Interviewer: A phenylalanine on a helix of the bacterial flagellar protein FlgN sits among several side chains of our starting nanobody.

The target sequence is: MTAQNLPSFELEALHTLLEQEFEFLKKQDFKSFEELQHKKQDLLNLLVDEIGGKDPEITPEAIQELIKENQELSNRLIECQNLQKRNESLINQKLNTIQEALSSLGFQDMMKNKDTYEHLNKKSK

The nanobody starts as: QVQLVESGGGLVQAGGSLRLSCAASGFDRSKRAMAWYRQAPGKEREWVAAINLVIDYKKYADSVKGRFTISRDNAKNTVYLQMNSLKPEDTAVYYCYVRQSRDYWGQGTQVTVSA

How should I read what follows?

Designer: Every structure and binding outcome is a computer prediction, with nothing measured. Numbering runs sequentially along each chain, without an antibody scheme. That phenylalanine is the target's Phe9, and every swap is in the binder, made on the best design so far.

Interviewer: Does swapping Ala50 to Ser outperform the starting design?

Designer: No, they are predicted to perform alike. Either small side chain at this CDR2 position rests against the target's Phe9, and the hydroxyl finds no new partner. Ala50 stays.

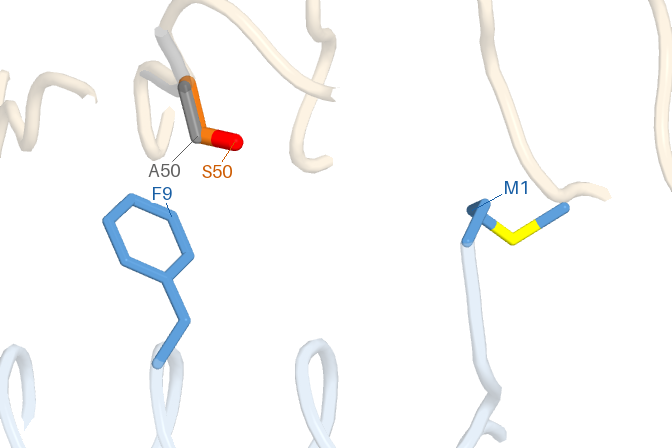
Ala50 to Ser near the target's Met1 and Phe9, with the old side chain gray, the new one orange and target residues blue. Only one of the repeated predictions is pictured each time, with dashes for its possible hydrogen bonds; the text counts only contacts that most of the models share.

Interviewer: Would you expect Arg29 to Ile, together with Ser101 to Arg, to destabilise the complex?

Designer: No, it is likely stabilised, and both swaps carry forward. Position 29 in CDR1 has no steady target contact either way, while position 101 in CDR3 only grazes the target's Gly53 and Lys54 before and after. The binder's framework Tyr37 even loses its packing against the target's Met1. The contacts don't explain the gain, and neither swap can take the credit alone.

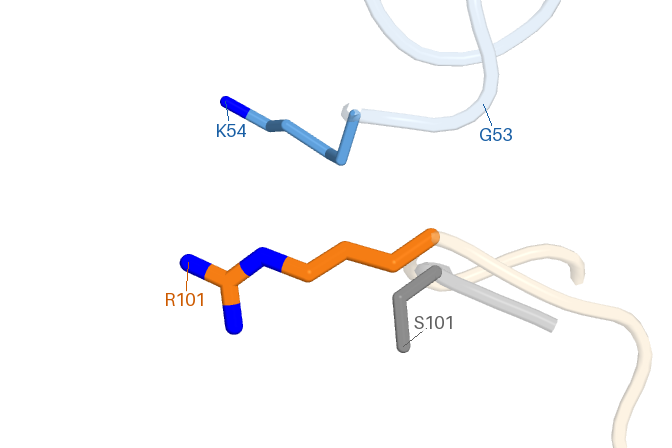
Ser101 to Arg beside the target's Gly53 and Lys54.

Interviewer: Is Tyr57 to Ile worth synthesizing for tighter binding?

Designer: No, it is predicted to bind far worse. This CDR2 tyrosine lies against the target's Phe9, Glu12 and Ala13 and hydrogen-bonds to Glu12. Isoleucine keeps Phe9 and Ala13 and reaches Thr16, but loses Glu12, while the binder's Ala33, Tyr37 and Arg99 also give up contacts. A branched side chain seems a poor substitute for a flat ring here.

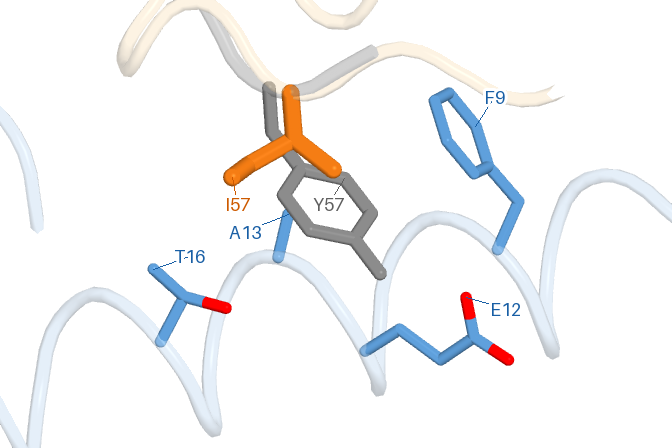
Tyr57 to Ile with the target's Phe9, Glu12, Ala13 and Thr16.

Interviewer: What is your best estimate for Arg101 to Gly: does it strengthen, weaken or preserve binding?

Designer: It preserves it, by this estimate. Glycine skims the target's Gly53 and Lys54 just as arginine does. Elsewhere, the binder's Arg99 gains contact with the target's Leu6, and Tyr37 loses its packing with the target's Thr2. The long, charged side chain appears dispensable, but without a gain, Arg101 stays.

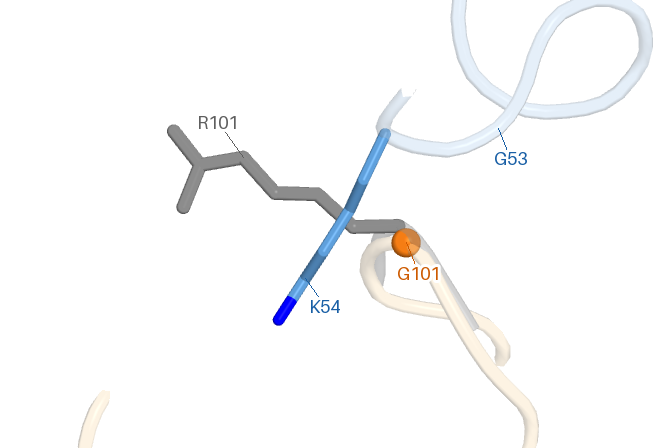
Arg101 to Gly next to the target's Gly53 and Lys54.

Interviewer: Does Val54 to Ile with Tyr97 to Arg outperform the best design so far?

Designer: No, their predicted binding is similar, so neither swap is kept. In CDR2, isoleucine retains valine's contacts with the target's Lys39, Asp42 and Leu43 and adds Leu46. In CDR3, arginine keeps the target's Leu6 but loses Ala3, and the binder's Arg99 drops its hydrogen bond to the target's Glu50 backbone. The swaps may offset each other, or both may matter little.

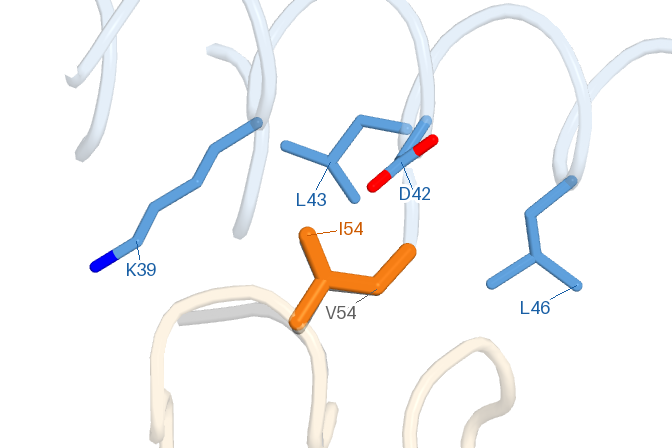
Val54 to Ile among the target's Lys39, Asp42, Leu43 and Leu46.

Interviewer: Would Arg32 to Tyr destabilise the complex?

Designer: No, stability likely stays the same, and Arg32 remains. This CDR1 position keeps its contact with the target's Leu46 but loses a salt bridge to Asp49. The binder's Arg101 then pairs with that aspartate, which may compensate.

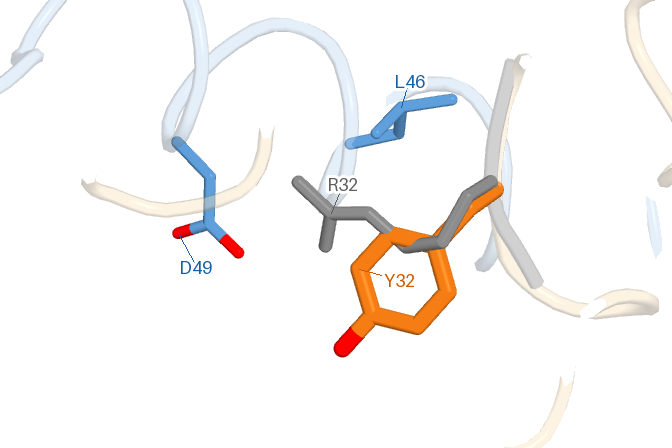
Arg32 to Tyr beside the target's Leu46 and Asp49.

Interviewer: If I want tighter binding, is Tyr57 to Asn worth making?

Designer: No, it is expected to bind much more weakly. Asparagine touches only the target's Ala13, giving up Phe9 and Glu12, hydrogen bond included. The binder's Ala33 and Ile55 also lose the target's Phe9 and Leu43, respectively. The short, polar side chain probably cannot cover the helix surface that the ring spans.

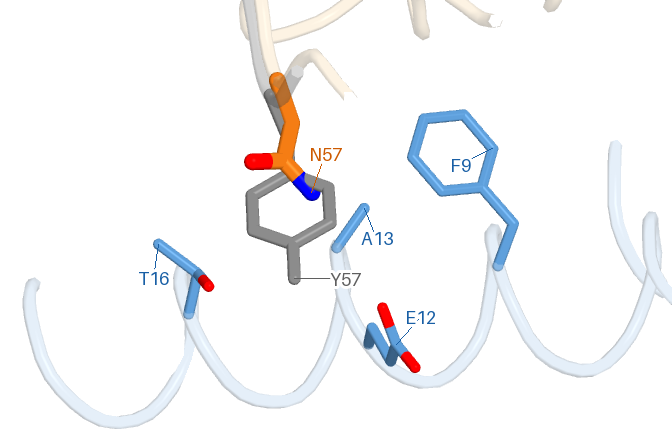
Tyr57 to Asn with the target's Phe9, Glu12, Ala13 and Thr16.

Interviewer: By your estimate, does Lys31 to His strengthen, weaken or preserve binding?

Designer: It preserves it, as modelled. The CDR1 lysine lies against the target's Asp42 and forms a salt bridge with it, whereas histidine only brushes Asp42 and Leu46. That charge pair apparently adds little, as is common where water competes for the charges. Lys31 stays.

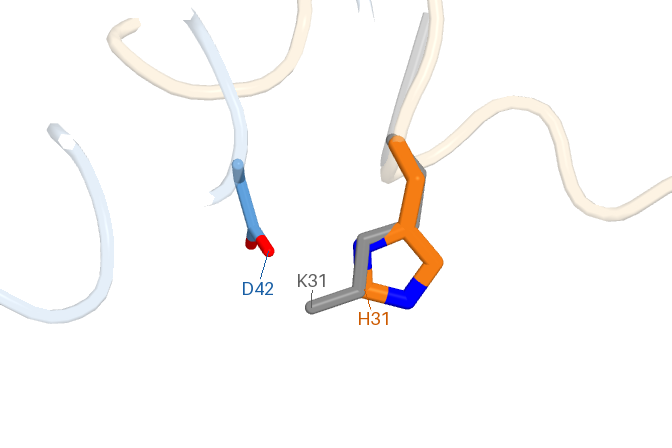
Lys31 to His near the target's Asp42.

Interviewer: This round pairs Tyr57 to His with Asp103 to Asn. Does it outperform the best design so far?

Designer: No, it is predicted to underperform. Histidine still meets the target's Phe9, Glu12 and Ala13, but without the hydrogen bond to Glu12. Position 103 in CDR3 loses its faint contact with the target's Ala3. The smaller, more polar ring may fit less well, though this round cannot separate the two swaps.

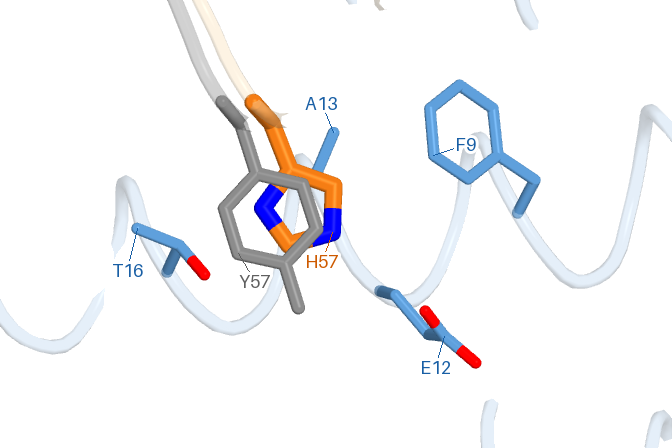
Tyr57 to His with the target's Phe9, Glu12, Ala13 and Thr16.

Interviewer: Would you expect Lys59 to Ile to destabilise the complex?

Designer: Yes, the prediction is a less stable complex. This CDR2 lysine lies along the target's Phe9 and Glu12 and forms a salt bridge with the glutamate. Isoleucine keeps only Phe9. I infer that the positive charge and the reach to Glu12 are useful here.

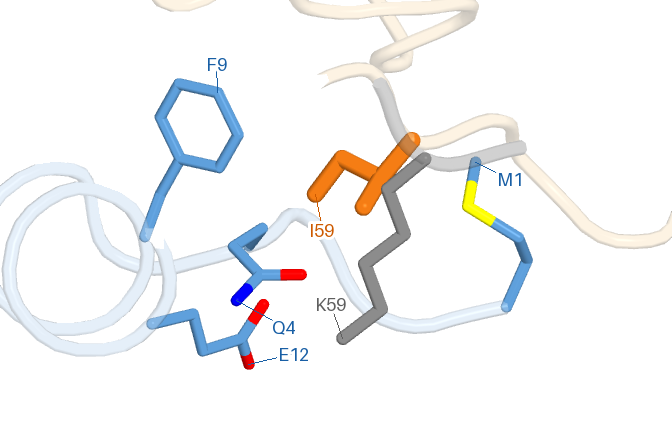
Lys59 to Ile with the target's Met1, Gln4, Phe9 and Glu12.

Interviewer: Would Ile51 to Arg be worth synthesizing to improve affinity?

Designer: No, predicted binding is far worse. Either residue at this CDR2 position has only a glancing contact with the target's Phe9, so direct contacts don't explain it. However, the binder's Ile55 loses the target's Thr16 and Leu43. Perhaps Ile51 supports the loop from within, and a long, charged replacement disturbs it.

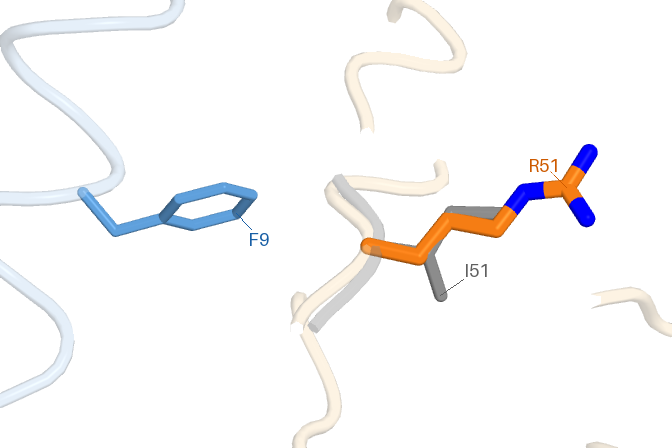
Ile51 to Arg near the target's Phe9.

Interviewer: What is your estimate for Tyr57 to Phe: stronger, weaker or unchanged?

Designer: Essentially unchanged, by this estimate, so Tyr57 stays. Phenylalanine loses the hydrogen bond to the target's Glu12 but still covers Phe9, Glu12 and Ala13, and adds Thr16. Since only the hydroxyl is removed, this suggests that the six-membered aromatic ring does most of the work.

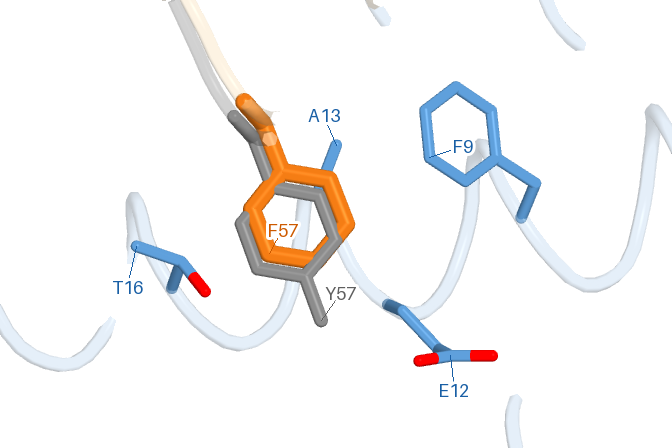
Tyr57 to Phe with the target's Phe9, Glu12, Ala13 and Thr16.

Interviewer: Does Arg32 to Asp combined with Val54 to Lys outperform the best design so far?

Designer: No, it is predicted to underperform badly. The binder has no reliable placement on the target, so I can't describe new contacts. Aspartate puts a negative charge where arginine pairs with the target's Asp49, and lysine puts a positive one where valine meets the target's Lys39, Asp42 and Leu43. Repulsion or a buried charge is plausible, but either swap could be responsible.

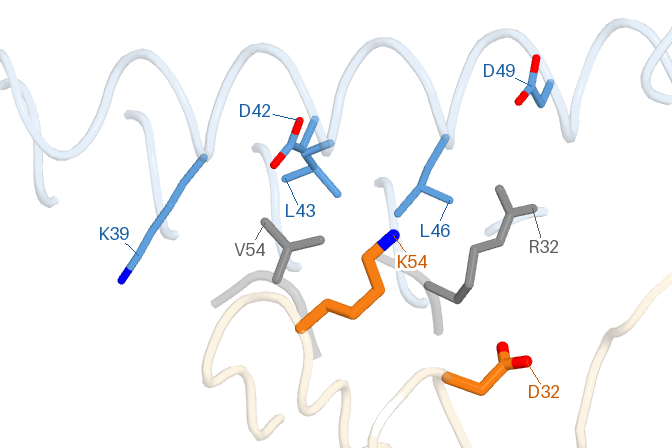
Val54 to Lys and Arg32 to Asp with the target's Lys39, Asp42, Leu43, Leu46 and Asp49.

Interviewer: Would Ile55 to Ala make the complex less stable?

Designer: Yes, it is expected to be greatly destabilised. This CDR2 isoleucine reaches between two target helices, meeting Ala13, Thr16 and Leu17 on one and Lys39 and Leu43 on the other. Alanine makes only faint contact with Ala13, Leu17 and Leu43, probably leaving a largely hydrophobic groove unfilled.

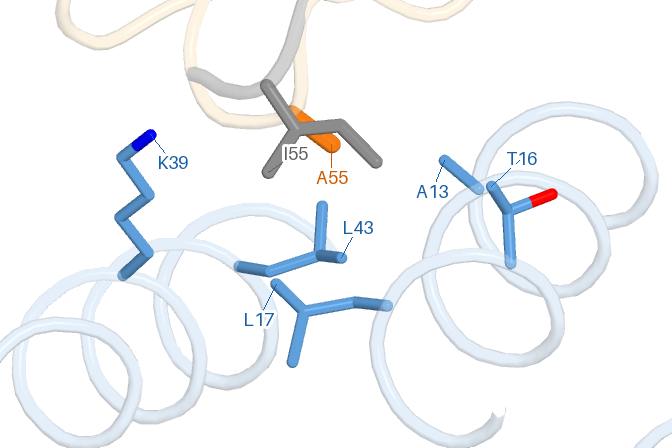
Ile55 to Ala among the target's Ala13, Thr16, Leu17, Lys39 and Leu43.

Interviewer: Is Arg99 to Phe worth making for tighter binding?

Designer: Yes, likely so: predicted binding improves, and this becomes the best design so far. The CDR3 arginine touches the target's Glu50 and hydrogen-bonds to its backbone. Phenylalanine gives up that bond but lies against both Glu50 and Gly53. A flat ring may suit this spot, where the helix gives way to a loop, and it is easier to remove from water than a charged group.

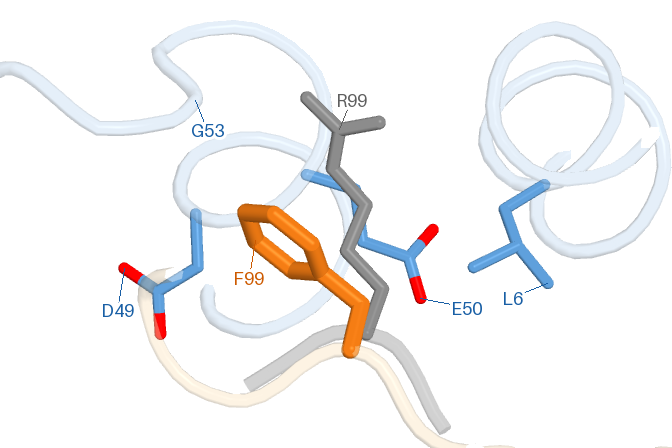
Arg99 to Phe with the target's Leu6, Asp49, Glu50 and Gly53.

Interviewer: Would you estimate that Arg101 to Lys strengthens, weakens or preserves binding?

Designer: It preserves it, according to the prediction. Arginine now lightly touches the target's Gly53, Lys54 and Pro56, and lysine keeps the first two along with the positive charge. That fits a tolerant position at the edge of the interface. Arg101 stays.

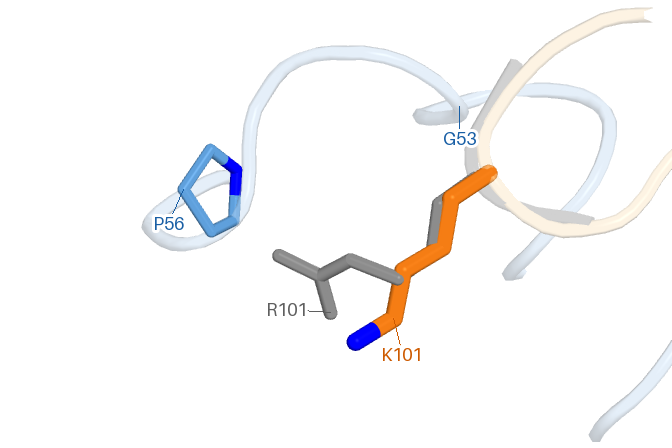
Arg101 to Lys beside the target's Gly53 and Pro56.

Interviewer: Does Tyr57 to Met together with Arg101 to Lys outperform the best design so far?

Designer: No, it falls far behind in predicted binding. Methionine reaches the target's Phe9, Glu12 and Ala13 but loses Thr16 and the hydrogen bond to Glu12, while the binder's Ile55 loses the target's Leu17. Lys101 again skims the target's loop. Because that swap is neutral alone, methionine is the likely cause, perhaps because a flexible chain cannot match a rigid ring.

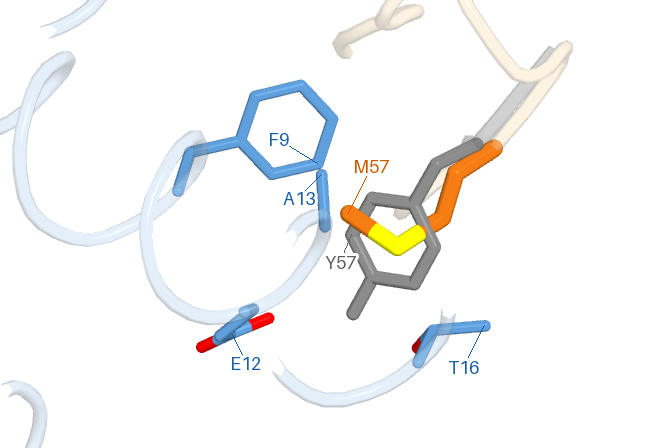
Tyr57 to Met with the target's Phe9, Glu12, Ala13 and Thr16.

Interviewer: Would you expect Ala33 to Ser to destabilise the complex?

Designer: No, it is predicted to be stabilised, and the swap is kept. Serine at this CDR1 position retains alanine's contact with the target's Phe9 and adds a hydrogen bond to Glu10. That bond probably explains the gain, since the same swap at binder position 50 finds no partner and brings no benefit.

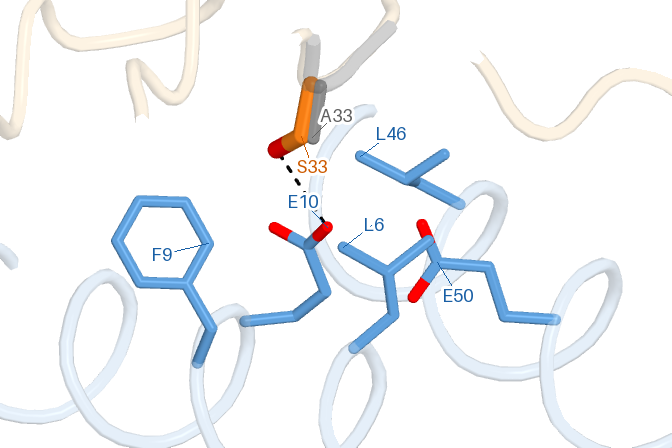
Ala33 to Ser with the target's Leu6, Phe9, Glu10, Leu46 and Glu50.

Interviewer: Which design is best overall?

Designer: The one carrying Arg29 to Ile, Ala33 to Ser, Arg99 to Phe and Ser101 to Arg. It is predicted to bind far better than the start, with a confidently modelled interface.

Its sequence is: QVQLVESGGGLVQAGGSLRLSCAASGFDISKRSMAWYRQAPGKEREWVAAINLVIDYKKYADSVKGRFTISRDNAKNTVYLQMNSLKPEDTAVYYCYVFQRRDYWGQGTQVTVSA

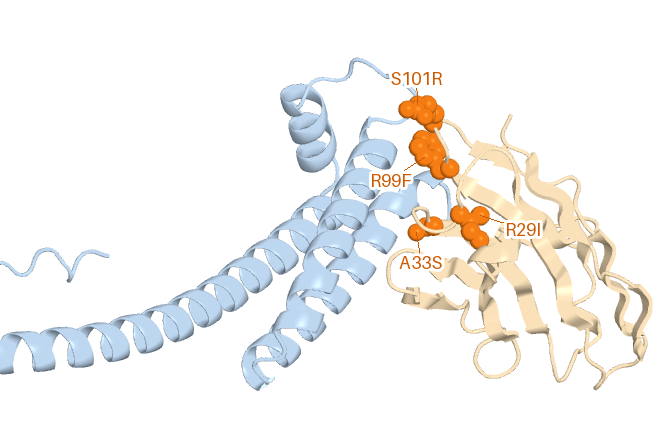
The whole final complex, with the target pale blue, the binder pale orange and side chains that differ from the start as orange spheres.

Interviewer: So what does this target want from a binder?

Designer: The predictions favor an interface built on CDR2. That means a bulky hydrophobic side chain like Ile55 between the target's helices, tyrosine or phenylalanine at 57 over the target's Phe9, Glu12 and Ala13, and Lys59 pairing with that glutamate. Ile51 seems to be needed behind them. Beyond that core, they favor a small hydrogen-bond donor at 33 for the target's Glu10, and an aromatic ring at 99 against the target's Glu50 and Gly53.

Binder positions 31, 50 and 101 tolerate the single swaps tried, and 32 accepts tyrosine. Ile29 and Arg101 help when introduced together, for unclear reasons. The predictions argue against shrinking Ile55, removing the ring at 57, replacing Lys59 with a hydrophobic residue, putting a charge at 51, or combining an acid at 32 with a lysine at 54.